Substitutions in a minibinder against a LytTR family transcriptional regulator

The site on the LytTR family transcriptional regulator from Lactiplantibacillus plantarum poses a mixed chemical problem: aliphatic and aromatic side chains lie among exposed backbone groups. A binder must cover the nonpolar surface while compensating the polar groups for any water it displaces. Every structure and binding outcome described here is computed, and none comes from an experiment.

Target sequence: MEALTNQQFINVFQDCSLIKLPLQSVSRFYTANKRLYCETTTGAYLVHSHLHTLMDQLPPHQFLRISSSEIVRIACVKNFTLTKWGSFQVNLTTGTTTYASRRYTQQIRKAAQL

Starting binder, 70 residues: QSQHLRAMLRIFLRQLLEAIERVLRGGPTREEIRQVVIFSRIVDALLRLIAEDERRQRRRRGRHGQHQQQ

Predicted structure:
């Protein structure tokens, strides 16, 4: 079963039951304990897919991979804050704070001479 | 790759425009001016990285399927 349907819905699992969520309700996807989760305001749901496969299927203008383990929905990104340690803090409209990996920020920091 | 860089460019461009708007309202603080400078440098860096990626993609297509590590 494909996780995405017509790039508008994501198939997720709650207590072994299949639930179809609007893609617009998702704030981020992340891996934990070798499993992929979809985060929404109502909670985190299991996705039967892998992060790289999901990233290839997601609408490319709506989602941004920020690390080896995390994809955020662009509309949920309030802003980036550049930290003293060279990473970008990612502040989501949901109030969640997460971080883009050093690898992603290093390229930009070097090019920007920061 | 290129999609990643373009997504980041869209976000930082929005932040740059918001920073410029704060300056244009009048009486900007030093921090507000610094924000414009920082975001401008990031946007410029992203544009340069995108241009480099575009050149790399053209070279690959011009090789008619040959893939040499360089």
């Amino acid at each position: 079963m494909e996780a995405l349907t017509n790039q508008q819905f994501i198939n997720v699992f709650q207590d072994c039951s299949l639930i179809k969520l609007p893609l617009q309700s998702v704030s981020r996807f992340y891996t934990a304990n070798k499993r992929l989760y979809c985060e929404t305001t109502t909670g985190a749901y299991l996705v039967h897919s892998h992060l790289h496969t999901l990233m290839d299927q997601l609408p490319p203008h709506q989602f941004l991979r920020i690390s080896s383990s995390e994809i955020v929905r662009i509309a949920c990104v309030k802003n980036f804050t550049l930290t003293k340690w060279g990473s970008f803090q990612v502040n989501l409209t949901t109030g969640t704070t997460t971080y883009a990996s050093r690898r992603y920020t290093q390229q930009i920091r070097k090019a920007a001479q920061l | 790759q290129s999609q990643h860089l373009r997504a980041m460019l869209r976000i930082f461009l929005r932040q740059l425009l918001e920073a410029i708007e704060r300056v244009l309202r009048g009486g900007p603080t030093r921090e507000e001016i610094r924000q414009v400078v920082i975001f401008s440098r990031i946007v410029d860096a992203l544009l340069r990285l995108i241009a480099e990626d575009e050149r790399r993609q053209r070279r690959r297509r011009g090789r008619h399927g040959q893939h040499q590590q360089q």

Two binder helices form the starting interface. Helix 1 lies across target L64, I74, F80 and F88, while helix 2 meets target residues from Q107 to L114. Each step makes substitutions in the parent, the best binder so far, and is compared with it.

Step 1. R14M+A45I+R48M is predicted to bind far worse, and the parent stays. In the parent, R14 on helix 1 hydrogen-bonds to the backbone of target V77 and K78. On helix 2, R48 bonds to the backbone of target A111, and A45 rests against target A111 and A112. The variant has no reliable modelled placement. Methionine cannot donate these bonds and isoleucine may crowd the alanine site, but the effects cannot be separated.

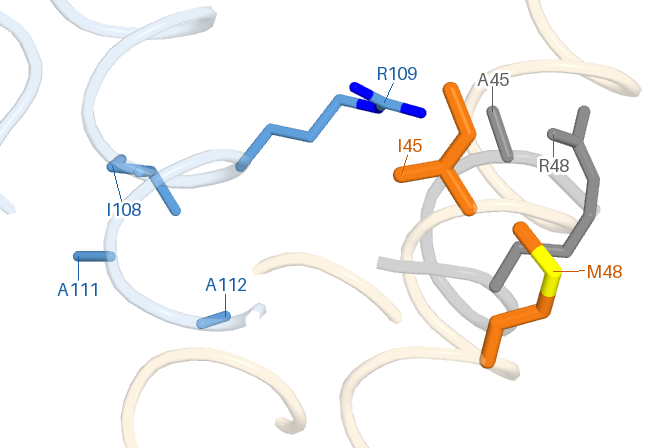
Binder substitutions A45I and R48M near target I108, A111 and A112, with old side chains in gray, new ones in orange and target residues in blue. In every panel, a dashed line is a polar contact in that particular model; the discussion ignores those that don't recur across predictions.

Step 2. R41V is less likely to bind, by the model, and is dropped. R41 on helix 2 donates hydrogen bonds to the backbone of target A112 and Q113. Valine has neither the reach nor the donor groups, a plausible cause, although the variant's position on the target is uncertain.

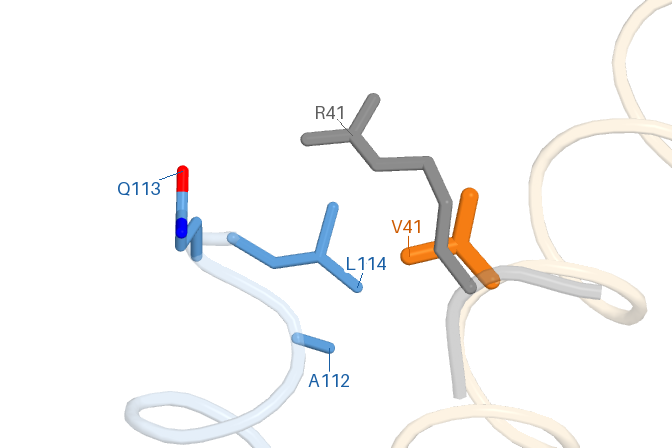
Binder substitution R41V near target A112, Q113 and L114.

Step 3. H4Q is predicted to stabilize the complex and is carried forward. Histidine, near the start of helix 1, lies against target L64. Glutamine keeps that contact and adds a hydrogen bond to the backbone of target R65. Its flexible amide probably reaches a partner that the stiffer ring does not.

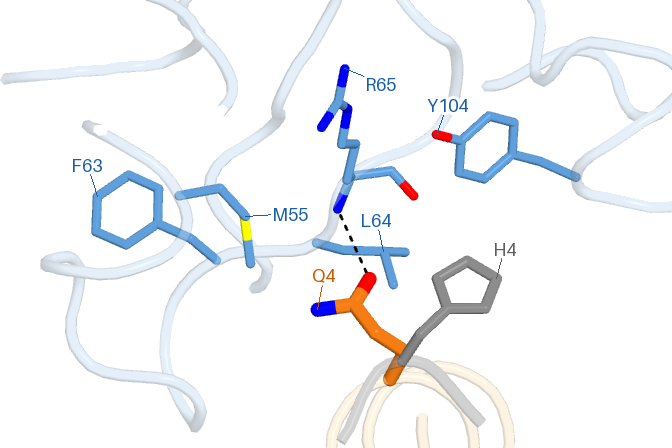
Binder substitution H4Q near target M55, L64, R65 and Y104.

Step 4. With M8Y, the design is predicted to bind better and becomes the parent. M8 on helix 1 touches target L64 and I108, and tyrosine extends this to target F80. Binder R10 also gains a bond to the backbone of target H61. The broad ring appears to fill this nonpolar region more fully than the thin methionine chain.

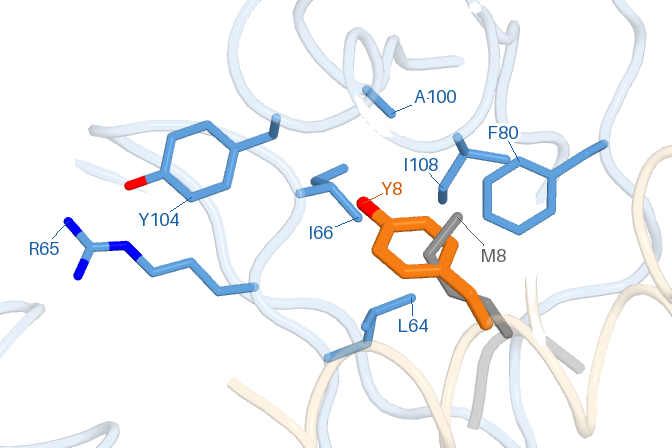
Binder substitution M8Y among target L64, F80, Y104 and I108.

Step 5. Y8E is predicted to destabilize the complex severely, so tyrosine remains. The parent's ring sits among target L64, F80 and I108, whereas the glutamate variant cannot be placed with confidence. Burying a carboxylate here would probably strip away its water without supplying a compensating partner.

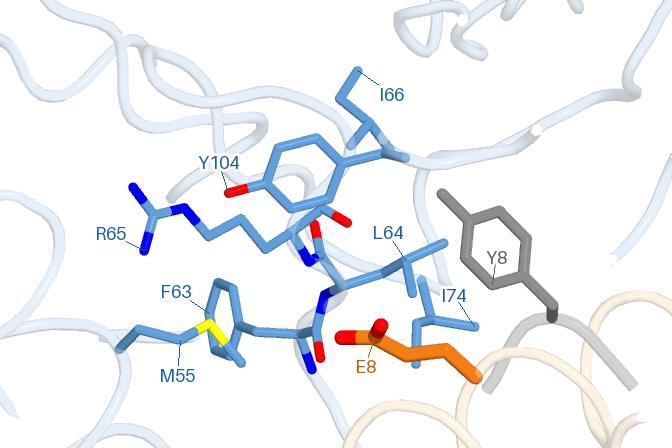
Binder substitution Y8E, overlaid on the parent's pose, with target L64, I66, I74 and Y104.

Step 6. A45V lowers the modelled likelihood of binding and is not kept. Alanine on helix 2 touches target A111 and A112, while valine retains only the first. Binder Y8 loses contact with target I108, and the bonds from binder Q1 to target Q107 and from binder R48 to target A111 disappear. Although binder I42 gains target I108, the branched side chain seems to disturb a close fit.

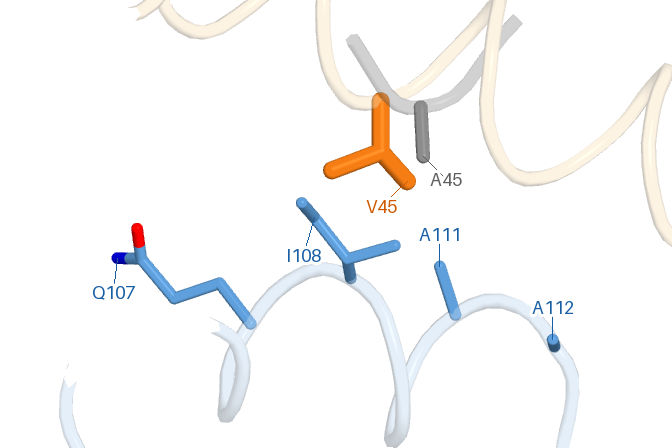
Binder substitution A45V beside target I108, A111 and A112.

Step 7. F12V leaves predicted binding about the same, and the parent is retained. Phenylalanine on helix 1 meets target F80 and F88, and valine meets only F80. A smaller hydrophobic group appears sufficient in this background.

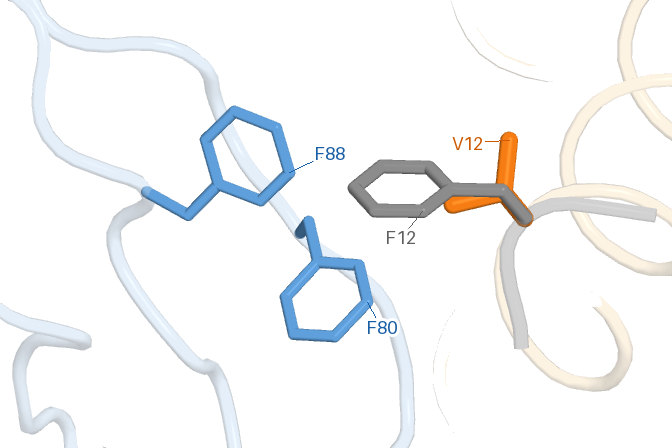
Binder substitution F12V beside target F80 and F88.

Step 8. L5F+A7G+R10V is more likely to bind, by the model, and all three helix 1 substitutions enter the parent. L5 only grazes target Q107 and I108, whereas phenylalanine settles against both and against target Y104. G7 largely gives up alanine's contact with target I74, and V10 loses arginine's bond to target H61. Elsewhere, binder Q3 gains a bond to the backbone of target P60, and binder Q4 and Y8 reach target Y104 and F88, respectively. Binder R14, I42 and L49 lose their respective contacts with target K78, F88 and Q107. The added aromatic packing may outweigh these losses, but no substitution is tested alone.

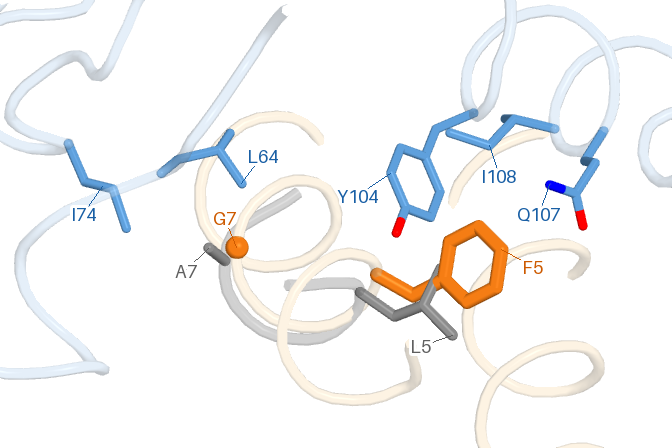
Binder substitutions L5F and A7G with target L64, I74, Y104, Q107 and I108.

Step 9. For F12Q, predicted binding is much worse, and the substitution is discarded. F12 now lies against target F80, L82 and F88, and no dependable arrangement emerges for glutamine. Since valine is tolerated in step 7, the likelier problem is a polar amide in a nonpolar patch, rather than loss of the ring.

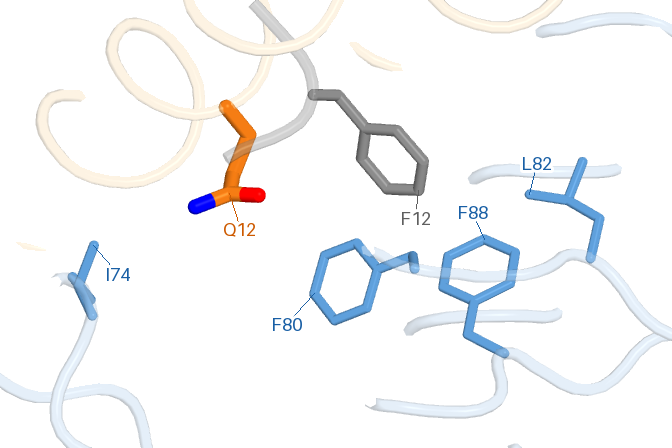
Binder substitution F12Q, overlaid on the parent's pose, with target F80, L82 and F88.

Step 10. Q4Y+F12L+I42W is predicted to destabilize the complex, leaving the parent in place. Y4 touches target L64 and trades the backbone bond with target R65 for one with target Y104. L12 keeps target F80 but loses L82 and F88. On helix 2, W42 keeps target L82, leaves L114 and reaches F88, I108 and R109. Among other shifts, binder Q3 loses its bond to target P60, and binder F5 separates from target Y104. The bulkier residues may displace helix 1, so wider contact need not mean a better fit.

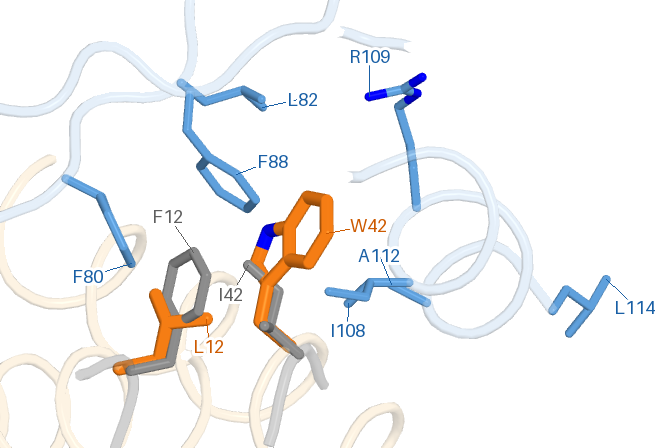
Binder substitutions I42W and F12L with target F80, L82, F88, I108 and L114.

Step 11. By the model, Q4V+Y8M+A45L is far less likely to bind, and it is set aside. Its geometry is unresolved. Valine cannot make glutamine's bond to target R65, methionine removes a ring that spans target residues from L64 to I108, and leucine adds bulk beside target A111 and A112. Steps 3, 4 and 6 suggest that each could contribute.

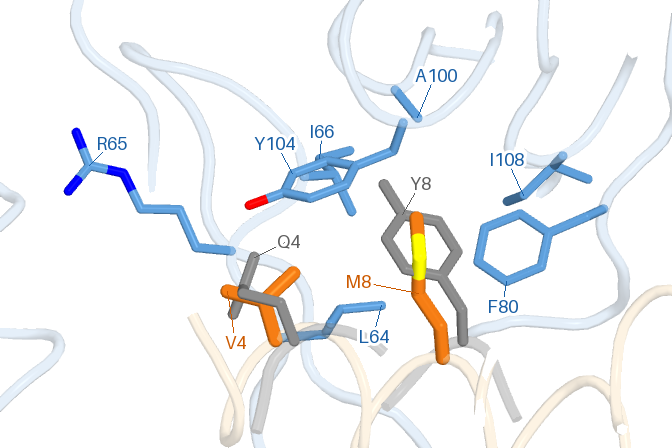
Binder substitutions Y8M and Q4V near target L64, R65, F80 and Y104.

Step 12. R63Q makes no appreciable difference to predicted binding and is not adopted. Neither arginine nor glutamine at this binder loop position holds a persistent contact with the target, which fits the neutral result.

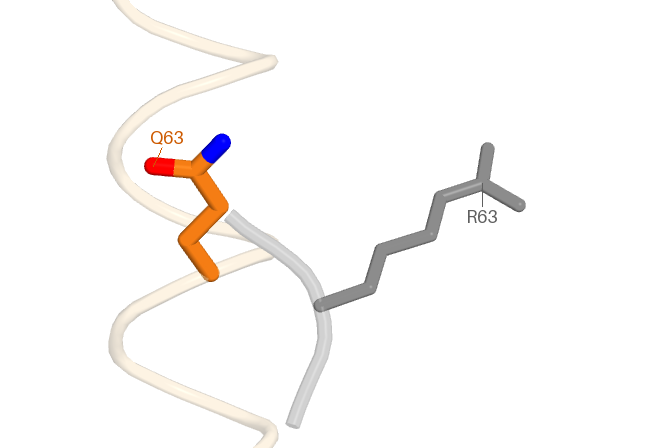
Binder substitution R63Q, with no target residue near enough to be drawn.

Step 13. L46I is predicted to bind far worse, so leucine stays. L46 on helix 2 rests on target I108, and the variant yields no trustworthy placement. The isomers are alike in size and hydrophobicity, so the contact alone does not explain so large an effect. Branching next to the backbone may disturb the helix or its packing.

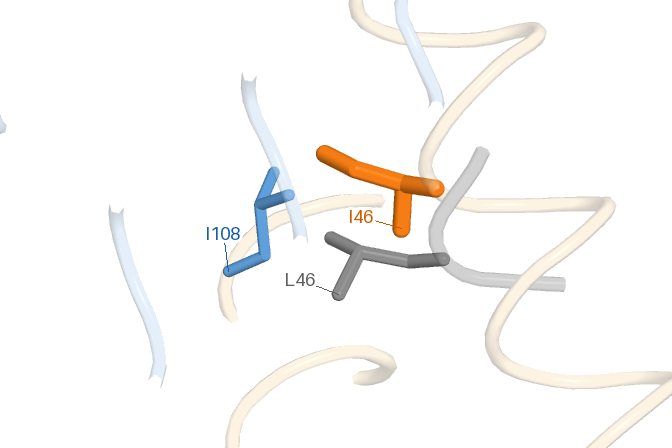
Binder substitution L46I, overlaid on the parent's pose, with target I108.

Step 14. Q4Y+A45S+R48L greatly destabilizes the predicted complex and is rejected. Y4 again bonds to the backbone of target Y104 instead of R65. S45 keeps alanine's contacts and adds bonds to the backbone of target A111 and A112, while L48 loses arginine's bond and has no lasting contact. Binder R41 gains bonds to target A112 and Q113, but binder F5 loses target Y104, and binder Y8 loses target F88 and A100. The new hydrogen bonds apparently do not repay the lost bonds and aromatic packing.

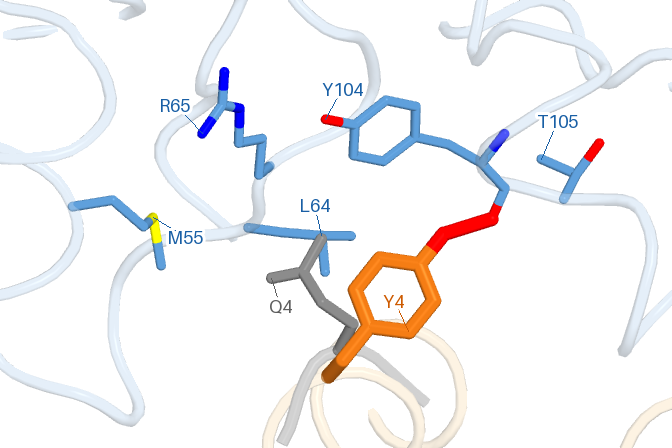
Binder substitution Q4Y near target L64, R65, Y104 and T105.

Step 15. With F12H+F39Q+L46Y, modelled binding becomes much less likely, and the parent stands. The variant cannot be positioned reliably. Histidine brings polarity to the site facing target F80, L82 and F88, and tyrosine enlarges the side chain facing target I108. Binder F39 on helix 2 only brushes target L82, so the other two substitutions are the likelier causes, though neither is isolated.

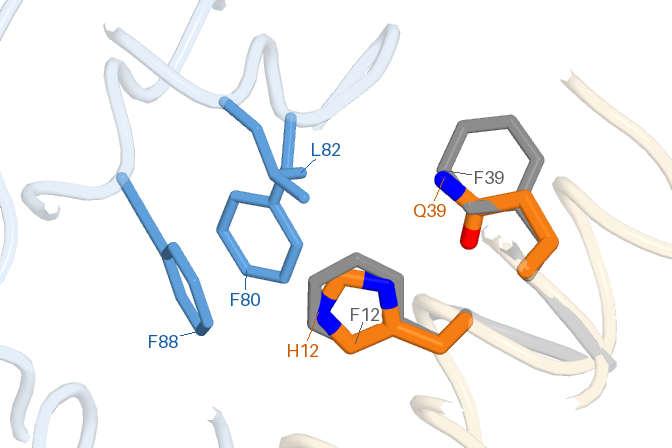
Binder substitutions F12H and F39Q, overlaid on the parent's pose, with target F80, L82 and F88.

Step 16. Y8F+Q15D+L49H is predicted to bind much worse and goes no further. F8 keeps most of tyrosine's contacts but loses target F88 and A100. D15 on helix 1 preserves the backbone bond to target F80 without glutamine's packing against that residue. L49 on helix 2 covers target I108 and A111, whereas histidine scarcely reaches the latter. Binder F5 also loses target Q107 and I108. Thinner nonpolar coverage may be responsible, despite new contacts from binder Q4 and I42.

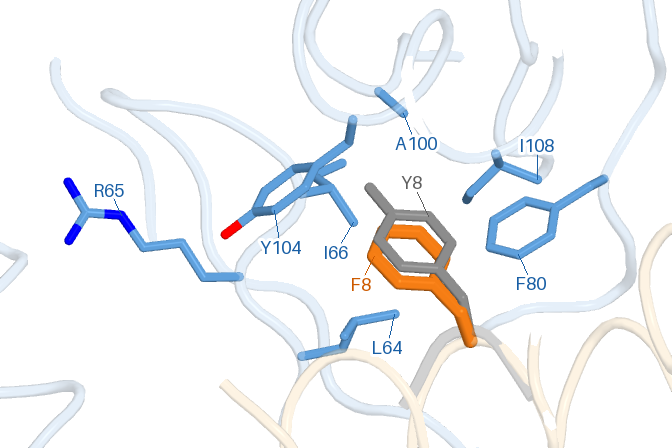
Binder substitution Y8F among target L64, F80, A100, Y104 and I108.

Step 17. Y8Q sharply reduces the predicted stability of the complex and is not retained. Tyrosine contacts target L64, F80, F88, A100, Y104 and I108, while the glutamine variant has no well-defined pose. Because glutamine is neutral, charge is unlikely to be the whole explanation for step 5. Both variants remove a large ring from nonpolar surroundings.

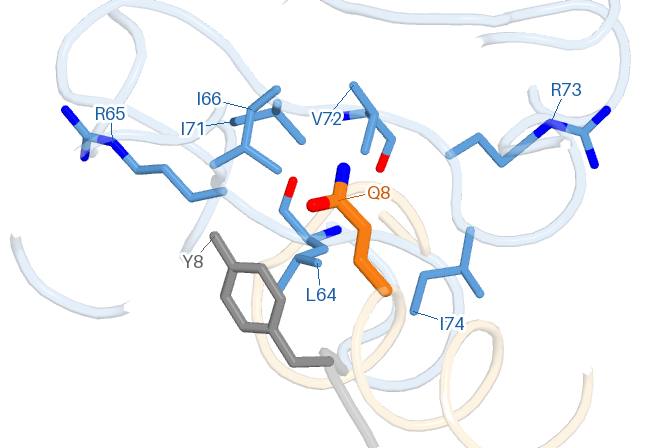
Binder substitution Y8Q, overlaid on the parent's pose, with target L64, R65, I66 and I74.

Step 18. Y8F is predicted to bind about as well as the parent, which is kept. Phenylalanine exchanges target F88 for I66 and holds the other contacts. Binder Q4 gains packing against target R65, and binder F5 loses target I108. The hydroxyl thus seems dispensable, and the loss in step 16 probably arises from Q15D, L49H or the combination of substitutions.

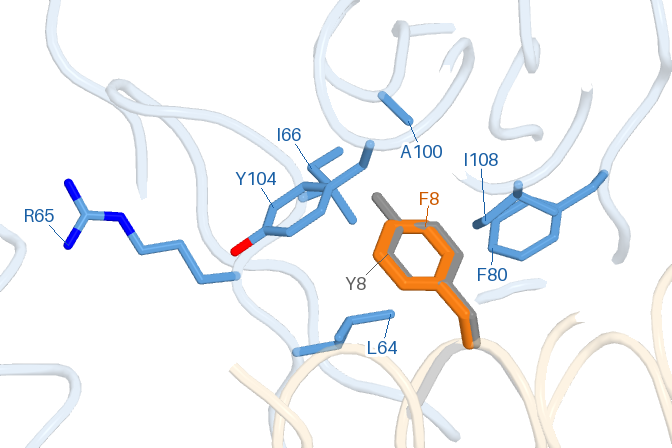
Binder substitution Y8F among target L64, I66, F80, A100 and Y104.

The best design overall is the one from step 8. It carries H4Q+L5F+A7G+M8Y+R10V and is predicted to bind far better than the starting binder, with a confidently modelled interface.

Final sequence: QSQQFRGYLVIFLRQLLEAIERVLRGGPTREEIRQVVIFSRIVDALLRLIAEDERRQRRRRGRHGQHQQQ

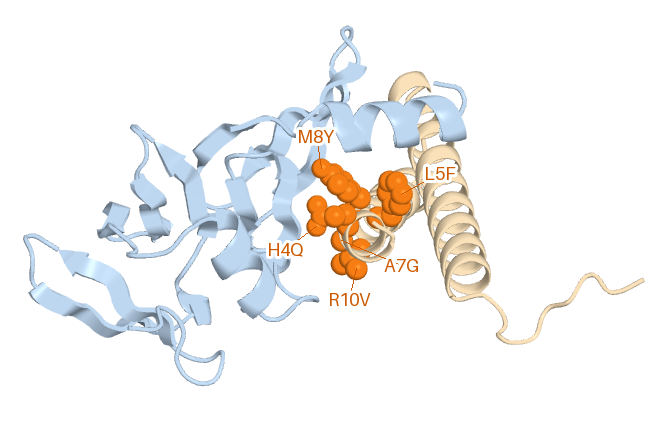
The whole final complex, with the target in pale blue, the binder in pale orange and side chains that differ from the start as orange spheres.

For this target, the predictions favor a nonpolar core built on binder helix 1. Position 8 does best with an aromatic ring, tyrosine or phenylalanine, among target L64, F80, Y104 and I108. Position 12 needs a hydrophobic side chain against target F80, though not necessarily a ring. Binder F5 extends the core toward target Y104, with a benefit seen only alongside G7 and V10. Binder I11, never varied, covers target I74, V77 and F80.

Around this core, the predictions favor side chains that hydrogen-bond to the target backbone. The clearest case is binder Q4 with target R65. Binder R14, Q15 and R48 make similar bonds but are changed only in combinations. Arginine is preferred to valine at binder position 41 in the starting design, although its bonds are absent from the final model.

On helix 2, the favored arrangement is a small alanine at position 45 against target A111 and A112, with leucine at 46 and, less certainly, isoleucine at 42 and leucine at 49. The changes to avoid are charged or amide side chains at positions 8 and 12, added bulk at 45, isoleucine at 46, and new contacts that come at the expense of the aromatic packing of helix 1.